Target, a bacterial tyrosyl-tRNA synthetase from the Terrabacteria group (possibly a single domain): MLEFCLGEVTFPVKLAYLLSASGLCPSSSEGRRQIKGGAVRLDGDHLEDINGEYTQPGDLEGKVLQVGKKKFIRFTVD

Starting antibody Fv: VH: EVQLVQSGAEVKKPGESLKISCQAFGYTDTDYFIEWIRQMPGQGLEWIGLIFLSDSDTNYNENFKGQATLSADKSSSTAYLQWSSLKASDTAMYFCAREDYSYGYGFAFAYWGQGTMVTVSS VL: DVVMTQTPLSLPVTPGEPASISCTSGQSLVDSDGNTLLHWYLQKPGQSPKLLIYKVSNRASGVPDRFSGSGSGTDFTLKISRVEAEDVGVYFCSQRLGDPATFGQGTKLEIK

Predicted starting complex, target first:
Amino acid sequence: MLEFCLGEVTFPVKLAYLLSASGLCPSSSEGRRQIKGGAVRLDGDHLEDINGEYTQPGDLEGKVLQVGKKKFIRFTVD
Amino acid sequence: EVQLVQSGAEVKKPGESLKISCQAFGYTDTDYFIEWIRQMPGQGLEWIGLIFLSDSDTNYNENFKGQATLSADKSSSTAYLQWSSLKASDTAMYFCAREDYSYGYGFAFAYWGQGTMVTVSS
Amino acid sequence: DVVMTQTPLSLPVTPGEPASISCTSGQSLVDSDGNTLLHWYLQKPGQSPKLLIYKVSNRASGVPDRFSGSGSGTDFTLKISRVEAEDVGVYFCSQRLGDPATFGQGTKLEIK
Repeated sequence: MLEFCLGEVTFPVKLAYLLSASGLCPSSSEGRRQIKGGAVRLDGDHLEDINGEYTQPGDLEGKVLQVGKKKFIRFTVD
Repeated sequence: EVQLVQSGAEVKKPGESLKISCQAFGYTDTDYFIEWIRQMPGQGLEWIGLIFLSDSDTNYNENFKGQATLSADKSSSTAYLQWSSLKASDTAMYFCAREDYSYGYGFAFAYWGQGTMVTVSS
Repeated sequence: DVVMTQTPLSLPVTPGEPASISCTSGQSLVDSDGNTLLHWYLQKPGQSPKLLIYKVSNRASGVPDRFSGSGSGTDFTLKISRVEAEDVGVYFCSQRLGDPATFGQGTKLEIK
């Protein structure tokens, strides 16, 4: 499974930006489209807030972000 | 019901700038894209870019970066397309459009504005 | 950018006869969830485009059942079983796999 280091983004961070920065989506606008389409999950839970935001790395560390059935990335803090 | 109403036709000279608007009605929030598509006379459709209304996040067709600028006023549900230093080849009908996020329409453009004709001539 | 190619570009038809429009994409239009993101629009004279068919074969609200879409992967077809005068306009296929959205060149359907 591919990993993404949370040290590469500045908090607070939009979910849509995380989708782009992690490479799961080619842009944040595509990320928002996937959220609206019901394709985005974090540790298996649907994320439906197109304006979703995270304030600290601890909210995400070790969790798996997913787009559709085939695209996955795990967050790290290193 | 969703409605997109665009500003009126414009006649411009080369080198002038353009700012046209697209106001959305029939919504309960601002969490959607307004997208811009142009059609030069007798030709097909070109996607210009999109803006997310609630925070003004944008994505542009690479062919129009540096020419087109998208902005929004979320309080009035209005998106704007600005075009710097117009050329005669920018003469076109400019449409705004929006997806319908319900029922998995595959991000198709379900709603279109009436179009704004922009004529650029000497 | 995903190239969309339509044939024919001009389609004169006698009323009551069938019509068929072909669209091919430069890559598969199937997304990661298995949806095929190919759409058809009709632009009647003097009007904005309107959604006609979404996701290959689904008719938009109010679209008569004489319109049908089919295809898979990269090859798609729009059929009109019996053309009526109100069907005149330019038909565009389009993909929405991502940004930018891209369109075929358009097929101008005219009554002979």

The site combines helical residues S28, S29, E30, R32, R33, K36 and G37 with loop residues K14, S27, G38, A39, I50, N51 and G68. Target residues have no prefix, while H: and L: mark the antibody's heavy and light chains, each numbered sequentially.

All structures here are models, and every outcome is calculated from them, not measured. Each step is compared with the parent sequence, the best design up to that point.

## Step 1: H:F33

In CDR-H1, H:F33 rests against S29 and R32. What happens with F to L at position H:33?

Prediction: The change is strongly disfavored by the calculation, and no reliable complex emerges. Leucine is still hydrophobic, but probably cannot replace a flat ring lying against arginine.

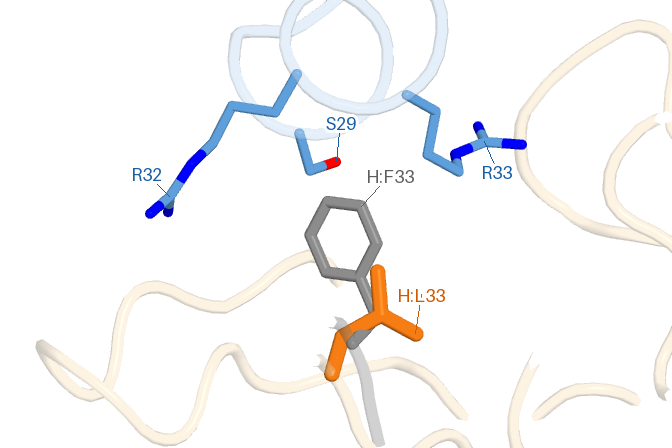
F to L at H:33 near S29, R32 and R33, with the old side chain gray, the new one orange and target residues blue. Here and below, any dashes link polar atoms that lie close in one sampled model; only those that persist from model to model count as bonds in the text.

## Step 2: H:D55

H:D55, in CDR-H2, forms a salt bridge with R32. How does D to F at position H:55 fare?

Prediction: It underperforms badly in silico, and its placement on the target is uncertain. The likely cost is the negative charge that paired with the arginine.

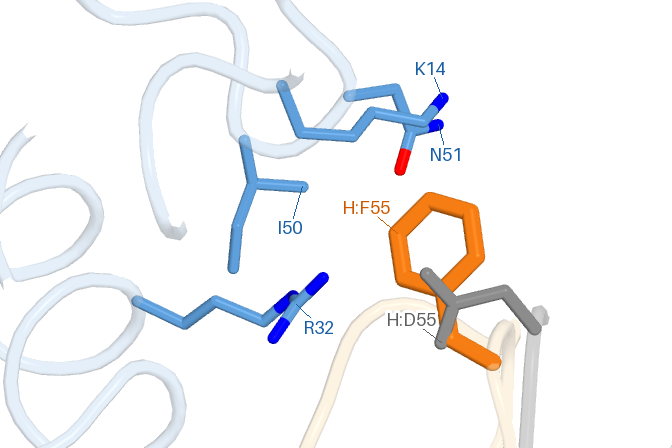
D to F at H:55, with K14, R32, I50 and N51.

## Step 3: H:F52

The ring of H:F52, also in CDR-H2, packs against R32 and I50. What follows from F to Q at position H:52?

Prediction: The variant is predicted to bind far more weakly, with no dependable binding geometry. A flexible, polar amide presumably makes a poor cover for isoleucine and the arginine's hydrocarbon stem.

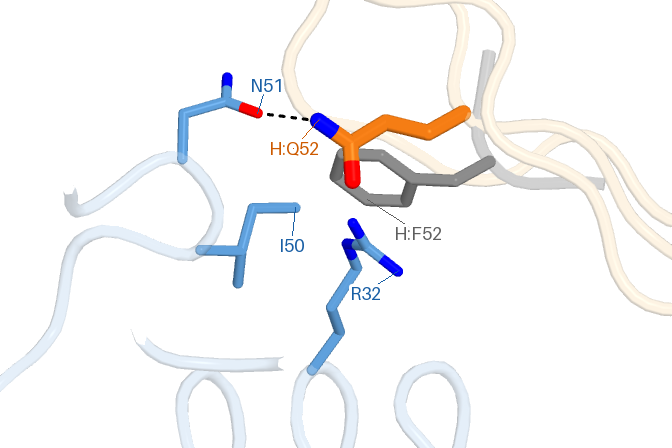
F to Q at H:52, beside R32, I50 and N51.

## Step 4: H:D55

H:D55 pairs with R32. What about a small polar replacement, D to S at position H:55?

Prediction: By the model, this antibody is much less likely to bind, and it finds no convincing position. Since serine and phenylalanine both lose, the missing charge is a better explanation than size.

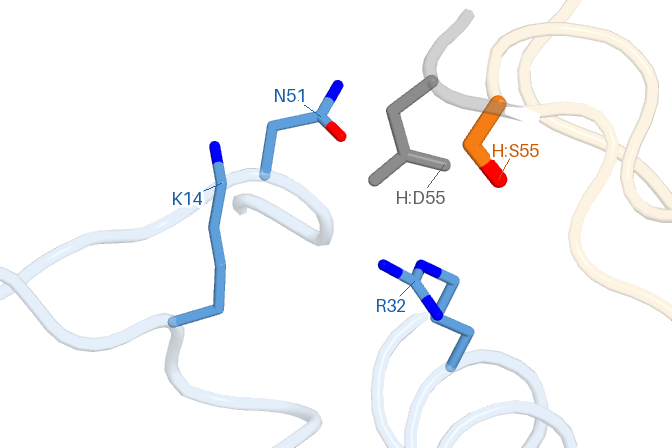
D to S at H:55, with K14, R32 and N51.

## Step 5: H:L50

H:L50 of CDR-H2 sits against S29. What is the effect of L to Y at position H:50?

Prediction: The calculation heavily disfavors it and yields no trustworthy complex. A rigid ring may be too bulky this close to the target helix.

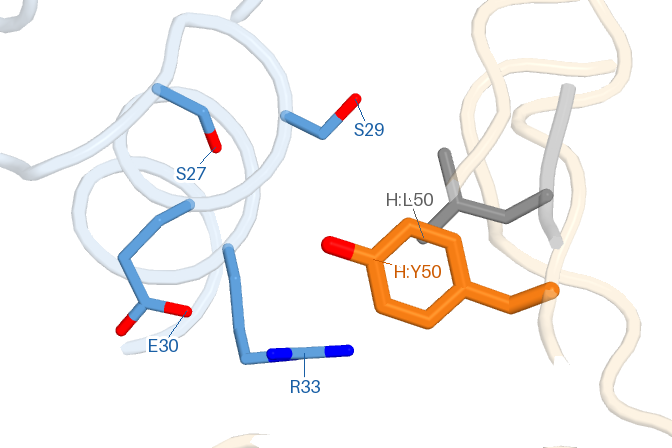
L to Y at H:50, near S27, S29, E30 and R33.

## Step 6: L:L97

L:L97, in CDR-L3, has no consistent contact with the target. What does L to F at position L:97 do?

Prediction: It performs about the same in silico, so the parent sequence stays. The ring only grazes E30, while L:D99 loses its backbone hydrogen bond to that residue. This position seems peripheral.

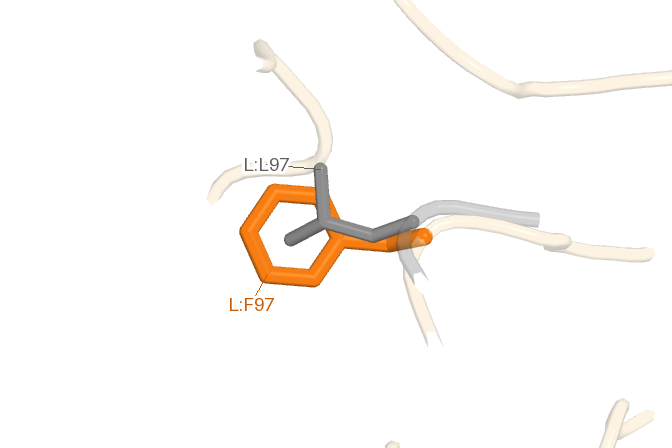
L to F at L:97, with no target residue near enough to draw.

## Step 7: H:D31

In CDR-H1, H:D31 lies against I50 and hydrogen-bonds to N51. How does the model treat D to F at position H:31?

Prediction: Binding is predicted to be much weaker, and the antibody's placement becomes unreliable. Phenylalanine might suit I50, but its side chain cannot hydrogen-bond to N51 and may crowd the loop.

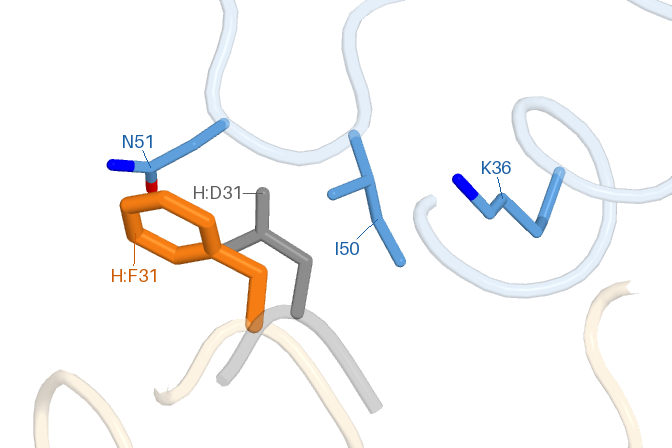
D to F at H:31, with K36, I50 and N51.

## Step 8: H:Y101

H:Y101, in CDR-H3, packs against K36. Where does Y to Q at position H:101 lead?

Prediction: The change is favored by the calculation and enters the parent sequence. Glutamine makes only slight contact with K36, so the contacts do not explain the gain.

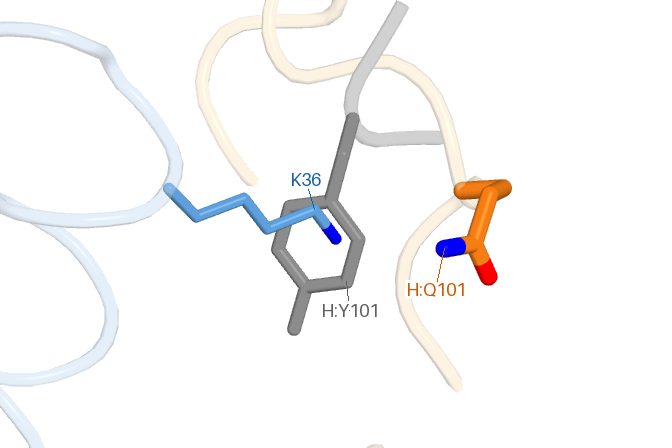
Y to Q at H:101, next to K36.

## Step 9: H:F52

H:F52 still covers R32 and I50. With H:Q101 now in place, what comes of F to Q at position H:52?

Prediction: Once more it underperforms by a wide margin in silico, without a credible complex. The apparent need for a nonpolar surface here persists in the new background.

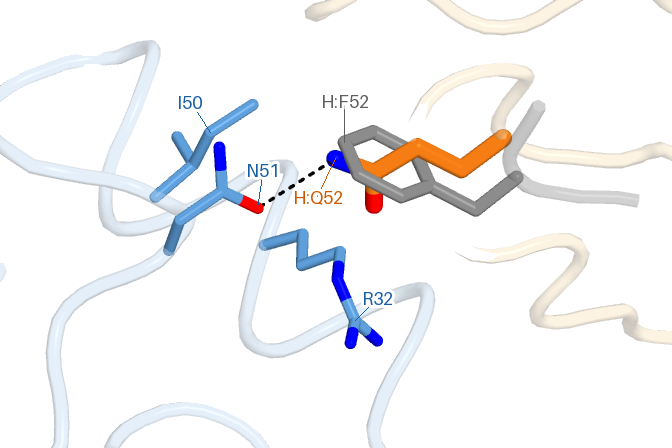
F to Q at H:52 in the updated parent sequence, with R32, I50 and N51.

## Step 10: H:E35

H:E35, in CDR-H1, just brushes R33. What if its charge is removed by E to Q at position H:35?

Prediction: The variant is less likely to bind, by the model. Glutamine keeps no stable target contact. As the two side chains are similar in shape, the acid probably helps by attracting R33 even without close contact.

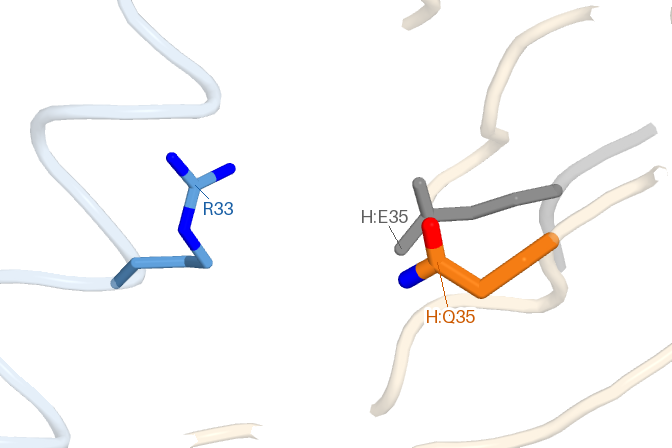
E to Q at H:35, near R33.

## Step 11: H:F33

H:F33 packs against S29 and R32. What is expected from F to P at position H:33?

Prediction: It is predicted to bind much more weakly. Proline has no lasting contact with the target, and new packing of H:Y32 against K36 does not compensate. Together with the leucine result, this suggests that the broad aromatic face matters.

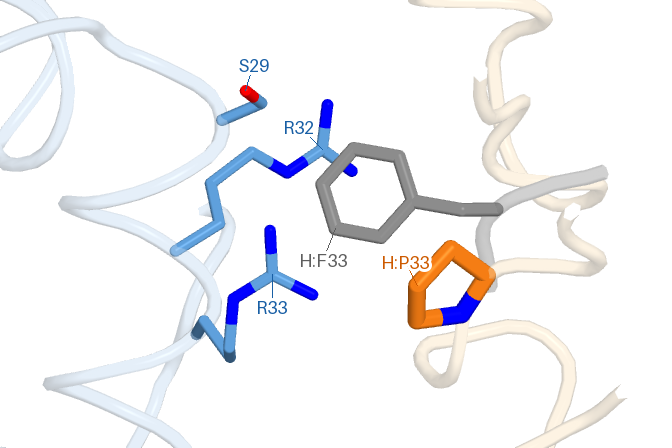
F to P at H:33, with S29, R32 and R33.

## Step 12: L:D99

In CDR-L3, L:D99 hydrogen-bonds to S29 and forms a salt bridge with R33. How does D to E at position L:99 compare?

Prediction: It outperforms the parent sequence in silico and is carried forward. Glutamate keeps those interactions, adds a hydrogen bond to S27, and meets E30 through packing and a backbone hydrogen bond, despite their like charges.

Elsewhere, H:F33 gains packing on R33, H:E35 a salt bridge with R33, and H:F107 packing on K36, while H:D31 slips off I50. The extra methylene may let the acid reach further and the whole interface settle differently.

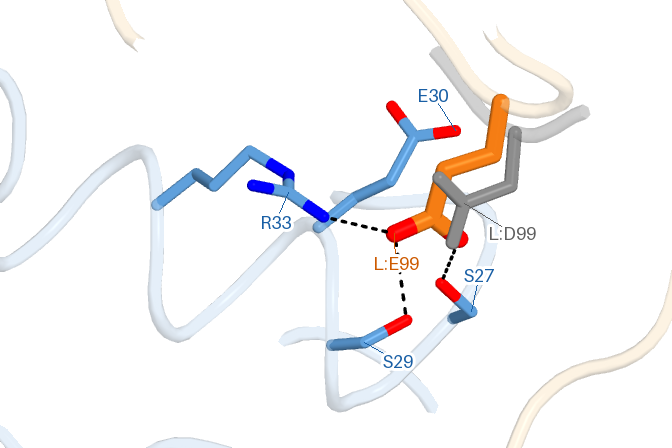
D to E at L:99, among S27, S29, E30 and R33.

## Step 13: H:D57

H:D57 of CDR-H2 hydrogen-bonds to S28 and makes a salt bridge with R32. What results from D to P at position H:57?

Prediction: The calculation strongly disfavors this change, and no well-defined complex forms. Proline can make neither side-chain interaction and may also distort the loop.

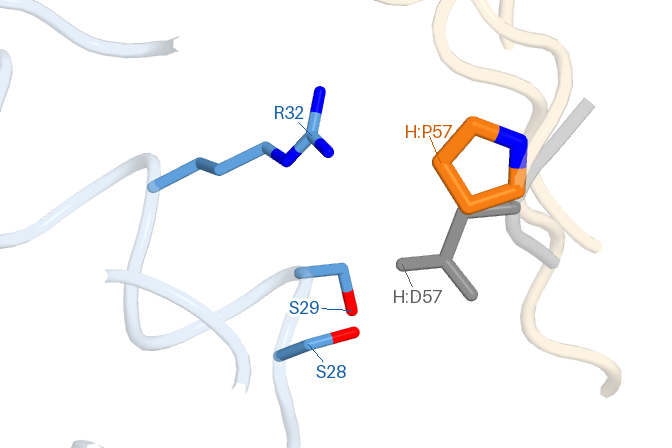
D to P at H:57, with S28, S29 and R32.

## Step 14: H:Y103

H:Y103, in CDR-H3, lies against K36 and G37. What happens with Y to K at position H:103?

Prediction: This variant is predicted to bind more tightly and becomes the parent sequence. Lysine packs against the same residues, perhaps using its hydrocarbon stem while its charge points away from K36. The unchanged contacts leave the improvement unexplained.

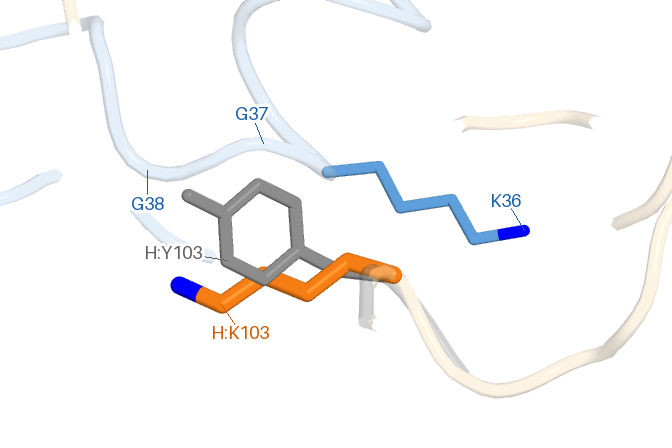
Y to K at H:103, beside K36, G37 and G38.

## Step 15: H:L50

H:L50 packs against S29. How does L to F at position H:50, a ring without tyrosine's hydroxyl, turn out?

Prediction: The model makes binding far less likely and cannot place the antibody with confidence. Both aromatic replacements lose heavily, which points to the ring's bulk or shape more than to the hydroxyl.

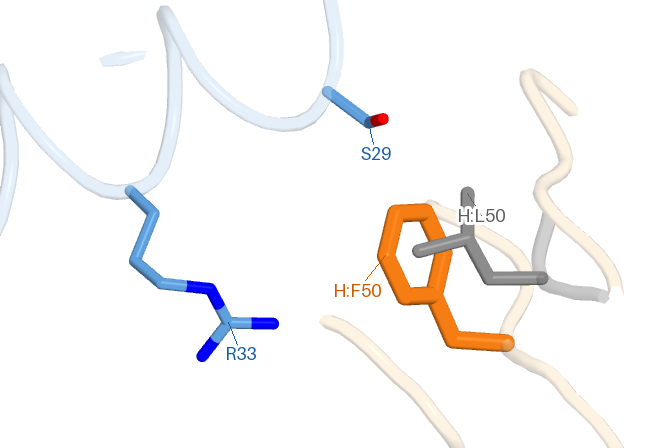
L to F at H:50, near S29 and R33.

## Step 16: H:D57

H:D57 engages both S28 and R32. What does D to V at position H:57 bring?

Prediction: It underperforms in silico. Valine only skims S28 and R32, without the hydrogen bond or salt bridge. Losing these probably hurts both variants at this position, with backbone strain perhaps adding to proline's larger penalty.

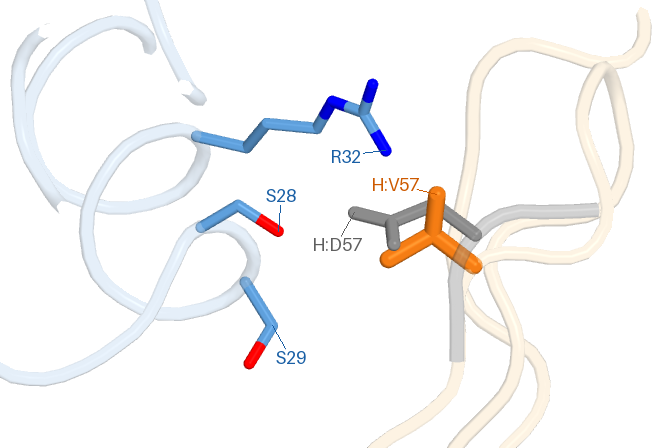
D to V at H:57, with S28, S29 and R32.

## Step 17: H:F107

In CDR-H3, H:F107 packs against R33 and K36. What does a hydroxyl do here, through F to Y at position H:107?

Prediction: The change is disfavored by the calculation. Tyrosine stays against R33 and hydrogen-bonds to its backbone, but no longer packs on K36. Accommodating the hydroxyl may shift the ring, costing more than the new bond returns.

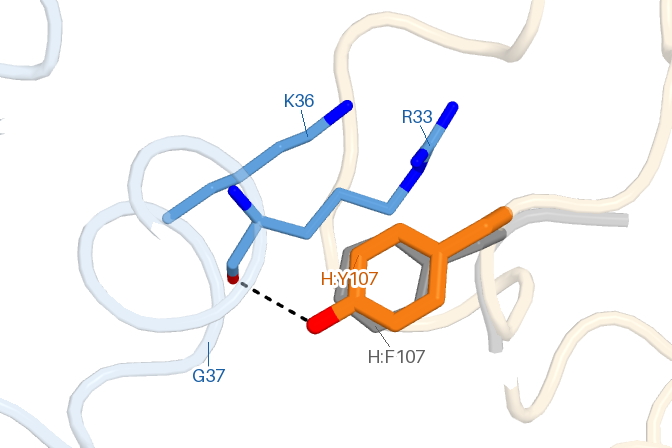
F to Y at H:107, with R33, K36 and G37.

## What the target wants

The best design overall: VH: EVQLVQSGAEVKKPGESLKISCQAFGYTDTDYFIEWIRQMPGQGLEWIGLIFLSDSDTNYNENFKGQATLSADKSSSTAYLQWSSLKASDTAMYFCAREDQSKGYGFAFAYWGQGTMVTVSS VL: DVVMTQTPLSLPVTPGEPASISCTSGQSLVDSDGNTLLHWYLQKPGQSPKLLIYKVSNRASGVPDRFSGSGSGTDFTLKISRVEAEDVGVYFCSQRLGEPATFGQGTKLEIK

It carries Y to Q at position H:101, D to E at position L:99 and Y to K at position H:103. It is predicted to bind far more tightly than the starting antibody, though its modelled interface is only moderately certain.

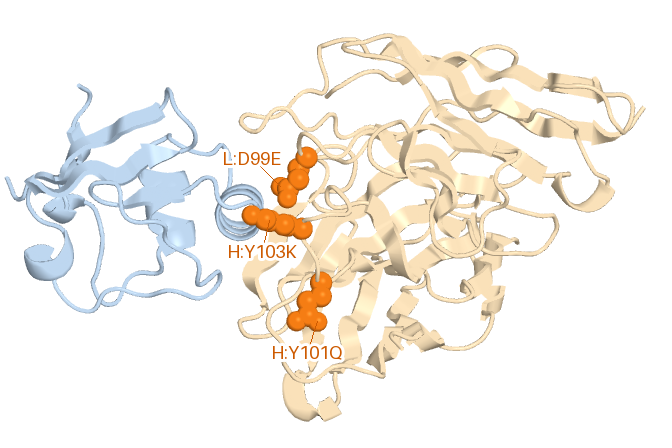
The final complex, with the target pale blue, the antibody pale orange and the side chains that differ from the start as orange spheres.

The predictions favor surrounding the target's R32 and R33 with acids and aromatic rings. R32 takes salt bridges from H:D55 and H:D57 and packing from H:F33 and H:F52, with H:F52 also covering I50. R33 pairs with H:E35, H:E99 and L:E99 and lies against H:F33 and H:F107. At L:99, the longer glutamate is preferred and also reaches S27.

Near S29, the calculation favors leucine at H:50. Around K36 and G37, it prefers the flexible, polar H:Q101 and H:K103 to tyrosines, for reasons that remain unclear. In the final model, K36 also pairs with H:E99 and makes backbone hydrogen bonds with H:D100 and H:Q101.

The predictions argue against neutralizing H:E35, H:D55 or H:D57, removing the rings of H:F33 or H:F52, placing a ring at H:31 or H:50, and adding a hydroxyl to H:F107.